# Side-chain substitutions in a nanobody against a chelicerate lysine methyltransferase

The surface covered by the binder was formed from helices and loops of a protein-lysine N-methyltransferase from Chelicerata, and combined acidic side chains with aromatic and aliphatic ones. The binder was a 116-residue nanobody. All structures and binding changes described here were predicted computationally, and none was measured in the laboratory.

Target sequence, possibly a single domain of the enzyme: MALSSRLSCGHVCDNSSELNPSELGTKTYWEEAYQDELSNFTNHGDVGEVWFGSKNEHRVTTWMLQHAEKASHILDIGCGNGHLLIHLAKEGFTNLTGVDFIENAVTLARKLAAKEAVVVLFEVGDILEQELPCPCFSRKYDFVLDKGTYDAISLCPDNPQEKRMHYLQVVSRILAPGGHFVIVSCNWTQEELTDHFDRELVLVDTIPTPTFSFGGSQGRSVTALVFGFKSSRVKT

Starting nanobody: QVQLVESGGGLVRTGGSLRLSCAASGSIIRDGTVKWYRQAPGLQREWIATIKSRGGIYYASSVEGRFTGSRENEETVYLYLNNLEPEDTAVYYCEVVNYSRFQVYWGQGTQVTVSS

Modelled complex:
Amino acid sequence: MALSSRLSCGHVCDNSSELNPSELGTKTYWEEAYQDELSNFTNHGDVGEVWFGSKNEHRVTTWMLQHAEKASHILDIGCGNGHLLIHLAKEGFTNLTGVDFIENAVTLARKLAAKEAVVVLFEVGDILEQELPCPCFSRKYDFVLDKGTYDAISLCPDNPQEKRMHYLQVVSRILAPGGHFVIVSCNWTQEELTDHFDRELVLVDTIPTPTFSFGGSQGRSVTALVFGFKSSRVKT
Amino acid sequence: QVQLVESGGGLVRTGGSLRLSCAASGSIIRDGTVKWYRQAPGLQREWIATIKSRGGIYYASSVEGRFTGSRENEETVYLYLNNLEPEDTAVYYCEVVNYSRFQVYWGQGTQVTVSS
Repeated sequence: MALSSRLSCGHVCDNSSELNPSELGTKTYWEEAYQDELSNFTNHGDVGEVWFGSKNEHRVTTWMLQHAEKASHILDIGCGNGHLLIHLAKEGFTNLTGVDFIENAVTLARKLAAKEAVVVLFEVGDILEQELPCPCFSRKYDFVLDKGTYDAISLCPDNPQEKRMHYLQVVSRILAPGGHFVIVSCNWTQEELTDHFDRELVLVDTIPTPTFSFGGSQGRSVTALVFGFKSSRVKT
Repeated sequence: QVQLVESGGGLVRTGGSLRLSCAASGSIIRDGTVKWYRQAPGLQREWIATIKSRGGIYYASSVEGRFTGSRENEETVYLYLNNLEPEDTAVYYCEVVNYSRFQVYWGQGTQVTVSS
């Protein structure tokens, strides 16, 4: 229920709460992107881009260093080339899993982890599948990370709201008691994400990100939030 | 909305040169991978070059050695077209995939016409 958005209009329904689709919401885009990235790495040693930039990734890893034990079980959903998890591995985290539905992304992530001499488990899996055959979705995690994957799902031209609902159901199932879901988004505000997840999760922390002023208004290019369970699963 | 502004197209004789530019204000170019495509009438859009935010530049085999990409500054990327042939006649587009904003931007296209 978009209760907070009804305060602004009452009759501006799902159109104001949905993003305009883009190619970033398609599997085809990501298949082509990681085919190119893997070729660039193999032929030229190019390690690729850091989505949302290194500064925002560093803010997430800093928060993890402050709030997670090194032995915590951590899943990164839509891990891409594994850059975030490789950084955490270098900081001493030992139970790291990345999943991506693009096979070449996982291949690249494994190669980059090998180059950096770190241990991260990478699996090919699609969180939007009904059956969830990937073993990573059969385990529980103390931390589930999402940097850009929820945004990509939201930009899909086909049934993005249904896909987001399924995504939340899976996250809720794989999150351990007392666990935290850490999300970084540039397409959704704190209020929007809080409303989206309200069925299962509650906001428990924020990761500070820069604000900017334009025309007397304040905005934020990236939102980084921490969610936990509403009920008796309060962190210990 | 932020738009990419392409320029530098025109009419040139075979063997001539042009410099195309792709520009946008703010961090759009700085934090993005710039890709160049071209499309001749009735043909599919063809990838030509990729200019990554962190340095790598890659070319399609059809233009390698003749076309050169470079970043001029945080707001502008160039594509130098040398030794142009009639087969290079097309509308040239830039696309920017901005990793900081999680957005894709396209320019309007600039016409390149190579006369024999």

Residues were numbered sequentially along each chain, without an antibody numbering scheme. In the starting model, the binder's CDR2 loop faced the target's Glu37, Asp46 and Glu49, while CDR3 lay against a more hydrophobic region around the target's Trp51. Every substitution was made in the binder, and each variant was built from and compared with the running best, initially the starting design.

## CDR2 and its surroundings

The binder with Tyr58 to Thr, in CDR2, was predicted to be comparable to the running best, which was retained. The tyrosine had packed against the target's Asn40, His44 and Asp46 and hydrogen-bonded to Asp46, whereas the shorter threonine made no steady contact. The binder's Lys52 also lost its salt bridges to Glu37 and Asp46. New contacts, including a salt bridge from the binder's Lys35 to the target's Glu23, may have compensated.

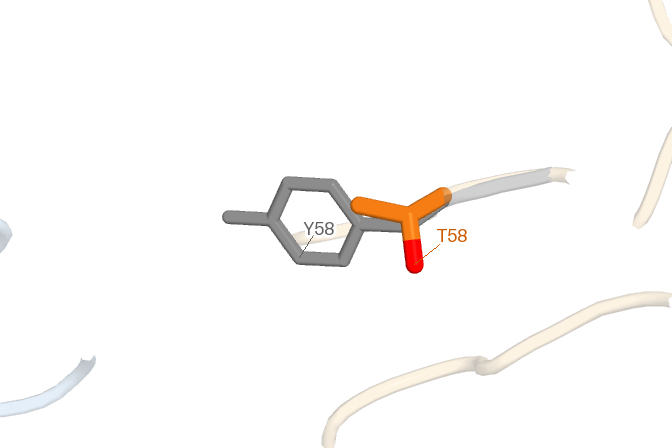
Tyr58 to Thr, with the old binder laid onto the new pose and no target residue near enough to draw; close-ups show old side chains in gray, new ones in orange and target residues in blue. Only one of the repeated predictions is pictured each time, with dashes for its possible hydrogen bonds; only those that persist from model to model count as bonds in the text.

Ser53 to Thr, also in CDR2, made predicted binding essentially no different and was not kept. Both residues hydrogen-bonded to the target's Glu49 through side chain and backbone. Threonine, with its extra methyl group, also packed against Glu49, to no evident benefit in this design.

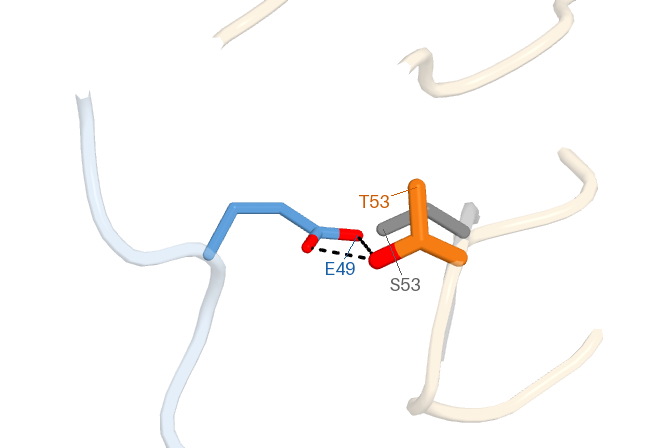
Ser53 to Thr beside the target's Glu49.

With Ser53 to Pro in CDR2 and both Tyr99 to Arg and Phe102 to Leu in CDR3, the target was expected to find the binder a far looser partner. The variant could not be placed reliably and was discarded. Proline lacks the hydroxyl and backbone NH that serine could offer the target's Glu49. The other substitutions removed rings that had packed against Trp51, with Phe102 occupying a pocket lined by the target's Leu24, Trp30, Trp51, Phe52, Gly148, Asp151, Ala152, Leu155 and Cys186. No single substitution could be blamed.

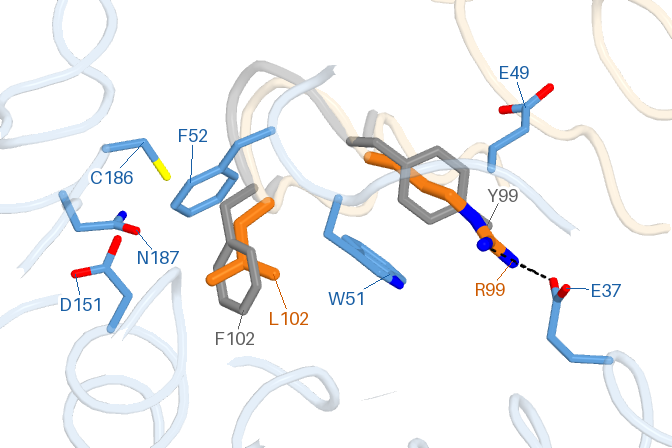
Phe102 to Leu and Tyr99 to Arg, with target residues including Glu49, Trp51, Phe52 and Asp151.

Arg54 to Ser, in CDR2, was computed to be affinity-neutral and was not adopted. Despite the acidic surroundings, the arginine had only grazed the target's Glu49, so its charge probably contributed little. The serine formed a backbone hydrogen bond to Glu49, while the binder's Lys52 stopped packing against Asp46.

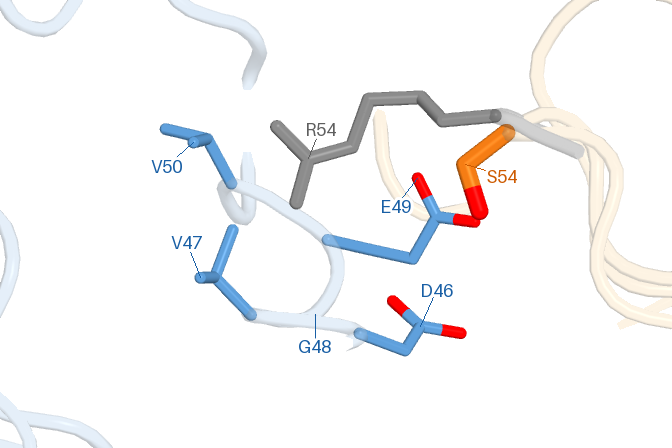
Arg54 to Ser alongside the target's Asp46 to Val50 segment.

## CDR3 and the hydrophobic pocket

According to the model, Ser100 to Gln in CDR3 likely had little effect on binding, and the running best stood. Both side chains merely brushed the target near Phe52 and Val222. Elsewhere, the binder's Ser53 lost its hydrogen bonds to Glu49, perhaps offset by new packing of its Val104 and Trp106 against the target's Tyr29 and Glu23, respectively.

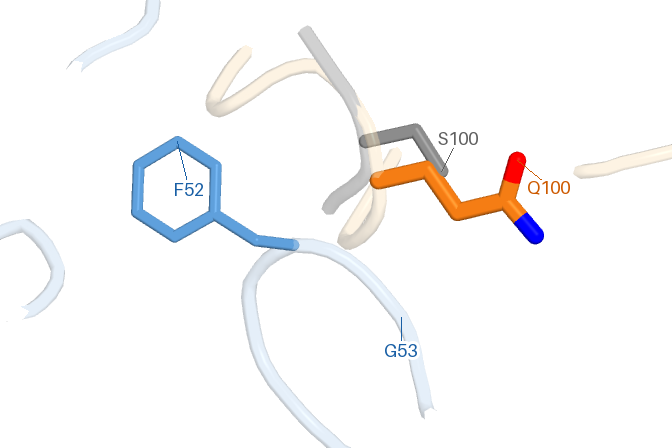
Ser100 to Gln near the target's Phe52 and Gly53.

The binder with Arg101 to Ile, in CDR3, was predicted to be weaker than the running best and was set aside. Neither side chain made more than marginal contact near the target's Cys186, so the cause was probably indirect. The binder's Ser53 lost its hydrogen bonds to Glu49 and its Val97 stopped packing against Tyr29, although Lys52 gained a salt bridge to Glu49. Since the same hydrogen bonds had vanished without penalty in the preceding variant, these changes were an incomplete explanation.

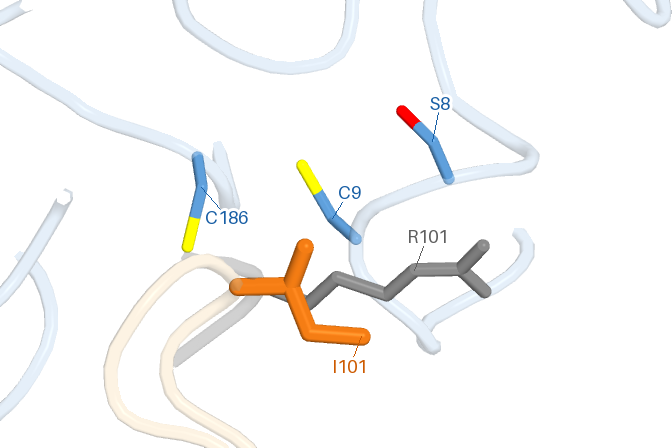
Arg101 to Ile near the target's Ser8, Cys9 and Cys186.

Ser100 to Asn, Phe102 to Met and Gln103 to Ala, introduced together in CDR3, made predicted binding stronger, and this variant became the running best. Asn100 packed against the target's Phe52 and hydrogen-bonded to the backbone of Gly53. Met102 kept the phenylalanine's pocket contacts except for Leu155. Ala103 gave up the glutamine's hydrogen bond to the target's Asn187 and only skimmed Leu24. This variant alone could not apportion the gain among the three.

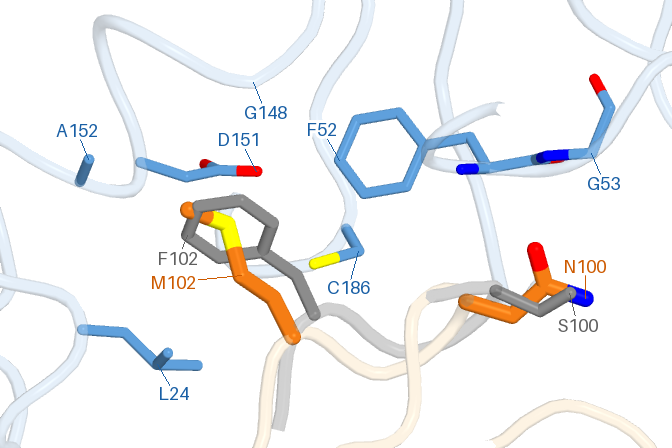
Phe102 to Met and Ser100 to Asn, with target residues including Leu24, Phe52, Gly53 and Asp151.

With Met102 returned to Phe, the target was expected to find the binder a looser partner, so methionine stayed. The ring regained contact with the target's Leu155, but the binder's Asn100 no longer packed against Phe52, nor its Val104 against Glu23. This reversion isolated a contribution from Met102. Its flexible chain may have filled the pocket while accommodating neighbouring residues better than a rigid ring could.

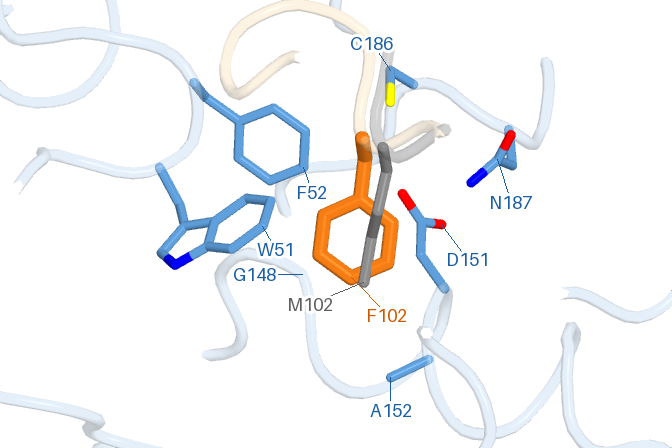
Met102 to Phe among target residues including Trp51, Phe52, Asp151 and Cys186.

## The rim of the interface

Gly56 to Ile, in CDR2, was computed to be affinity-enhancing and was carried forward. Glycine had formed a backbone hydrogen bond to the target's Asp46, and isoleucine replaced it with packing against the same residue. The added contact surface plausibly outweighed an exposed hydrogen bond that had to compete with water.

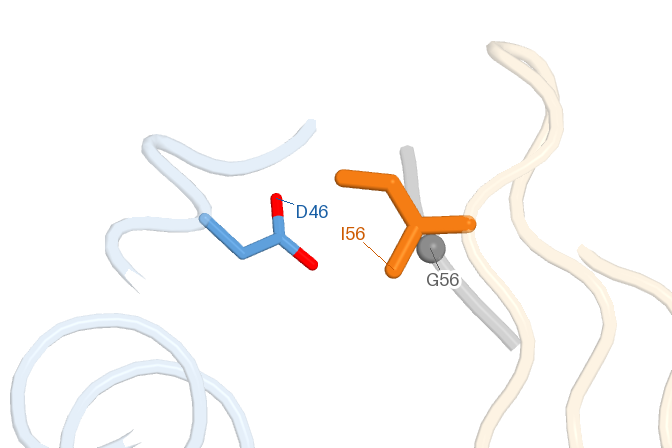
Gly56 to Ile beside the target's Asp46.

The model indicated that Thr33 to Tyr, in CDR1, likely diminished binding, and it was not retained. In the running best, the threonine made only slight contact with the target's Glu49. Tyrosine packed against Glu49 and hydrogen-bonded to Tyr29, while a salt bridge between the binder's Lys35 and the target's Asp36 disappeared. The ring may have been too bulky here, though the contacts did not establish this.

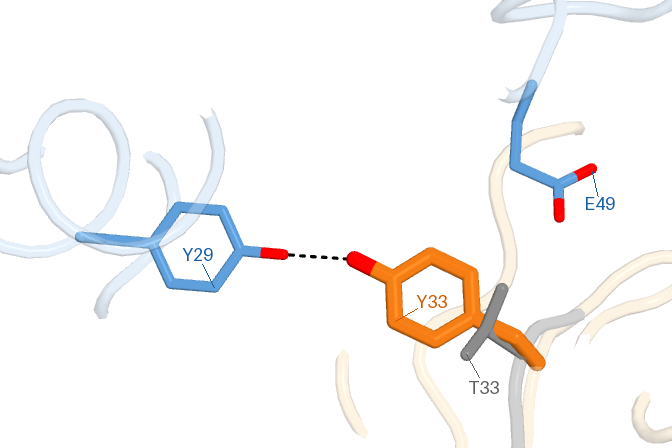
Thr33 to Tyr with the target's Tyr29 and Glu49.

The binder with Val104 to Ile, in CDR3, was predicted to be stronger than the running best and replaced it. Both residues packed against the target's Glu23 and Leu24, and the additional carbon may have improved the fit. The salt bridge from the binder's Lys35 to Asp36 was lost here too, suggesting that it was dispensable.

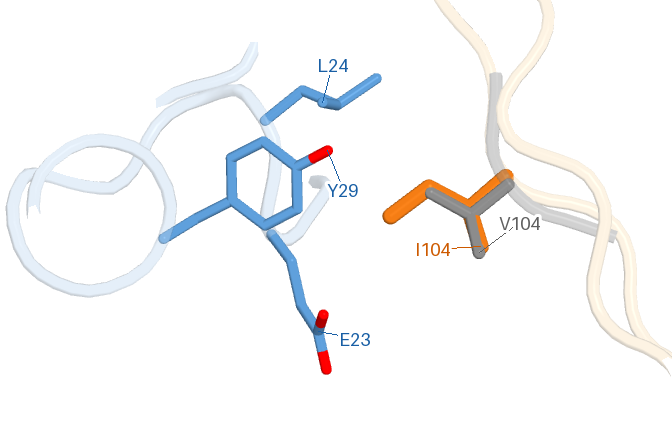
Val104 to Ile with the target's Glu23, Leu24 and Tyr29.

## Along the target's Glu49 to Gly53 loop

Tyr99 to Asn, in CDR3, made predicted binding far weaker and was rejected. The tyrosine had packed against the target's Glu49 and Trp51 and shared a backbone-to-backbone hydrogen bond with Phe52. Asparagine preserved that bond and some Trp51 contact, but exchanged packing on Glu49 for a hydrogen bond, while the binder's Thr33 lost its own bond to Glu49. A small amide apparently could not replace the broad aromatic surface.

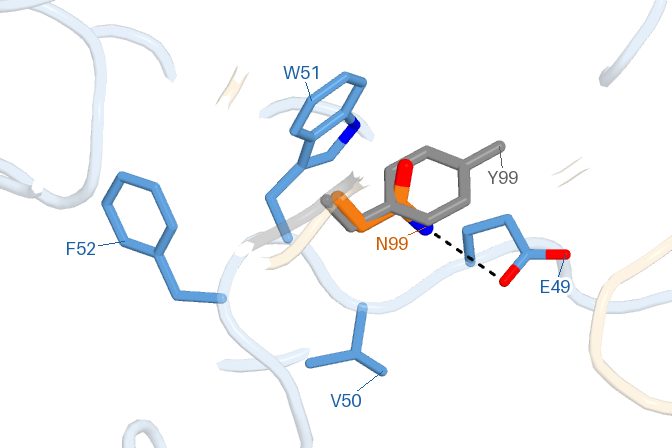
Tyr99 to Asn against the target's Glu49, Val50, Trp51 and Phe52.

With Ser53 to Thr introduced into the current running best, the target was expected to find the binder a tighter partner, and the substitution was kept. As before, threonine preserved the hydrogen bonds to the target's Glu49 and added packing. The contacts did not reveal why this had been neutral earlier, but the intervening substitutions, including nearby Ile56, may have changed its value.

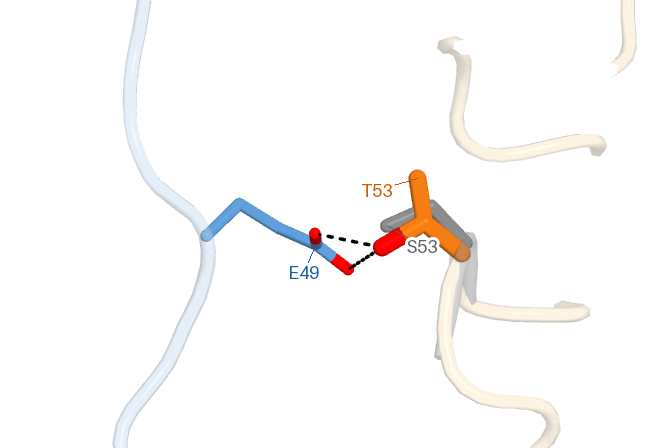
Ser53 to Thr next to the target's Glu49.

Asn98 to Val, in CDR3, was computed to be strongly affinity-reducing and was dropped. Both residues lay at the very edge of contact with the target's Trp51, and the binder even gained contacts elsewhere, so the interface did not explain the loss. Asparagine may have supported a loop conformation that the β-branched valine disfavoured.

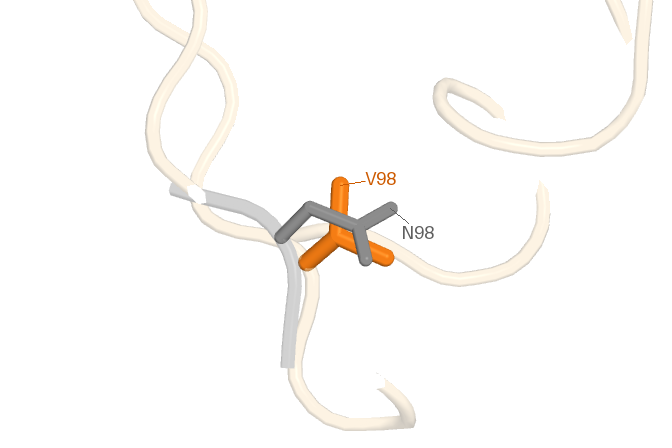
Asn98 to Val, with no target residue near enough to draw.

By the model's account, Tyr99 to Gly likely diminished binding greatly, and tyrosine was retained. The backbone hydrogen bond to the target's Phe52 survived, but packing against Glu49 and Trp51 vanished, the binder's Val97 lost contact with Trp51, and the pose shifted. Together with the asparagine variant, this implied that the backbone bond was insufficient without the ring.

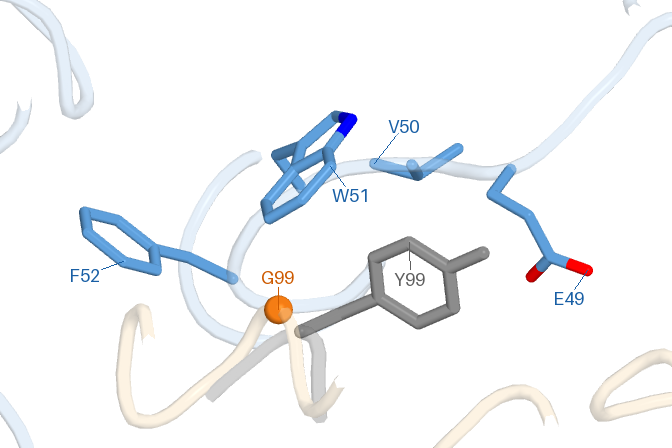
Tyr99 to Gly against the target's Glu49, Val50, Trp51 and Phe52.

The binder with Asn100 returned to Ser was predicted to be comparable to the running best, which kept its asparagine. Packing against the target's Phe52 gave way to glancing contacts with Phe52, Cys186, Ser221 and Val222. Asn100 therefore seemed to contribute little in this background.

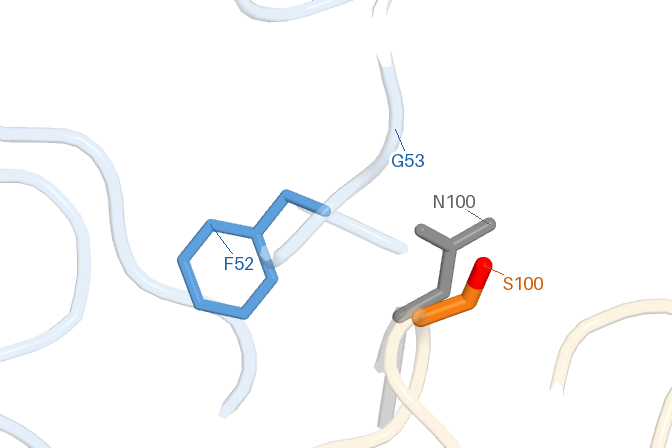
Asn100 to Ser near the target's Phe52 and Gly53.

## The complex as a whole

The best design overall carried Ser53 to Thr, Gly56 to Ile, Ser100 to Asn, Phe102 to Met, Gln103 to Ala and Val104 to Ile. It was predicted to bind far more strongly than the starting nanobody, with a confidently modelled interface. The effect of Ala103 was never isolated.

Final sequence: QVQLVESGGGLVRTGGSLRLSCAASGSIIRDGTVKWYRQAPGLQREWIATIKTRGIIYYASSVEGRFTGSRENEETVYLYLNNLEPEDTAVYYCEVVNYNRMAIYWGQGTQVTVSS

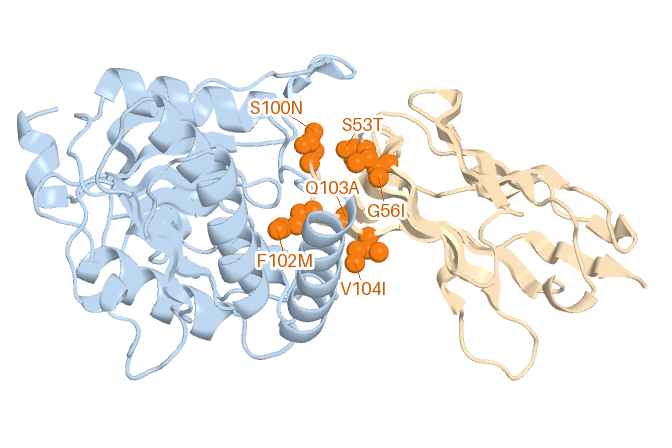
The whole final complex, with the target in pale blue, the binder in pale orange and side chains differing from the start as orange spheres.

For this target, the predictions favoured an interface carried by CDR3, with tyrosine at binder position 99 against the target's Glu49 and Trp51, methionine at 102 in the pocket beside Trp30 and Trp51, and isoleucine at 104 against Glu23, Leu24 and Tyr29. In CDR2 they favoured isoleucine at 56 against Asp46 and, with the other substitutions present, threonine at 53 to both hydrogen-bond and pack with Glu49. Binder positions 54, 58 and 100 tolerated the polar alternatives tried. The predictions argued against small residues at 99, valine in place of Asn98, isoleucine in place of Arg101, tyrosine at 33 and a return to phenylalanine at 102.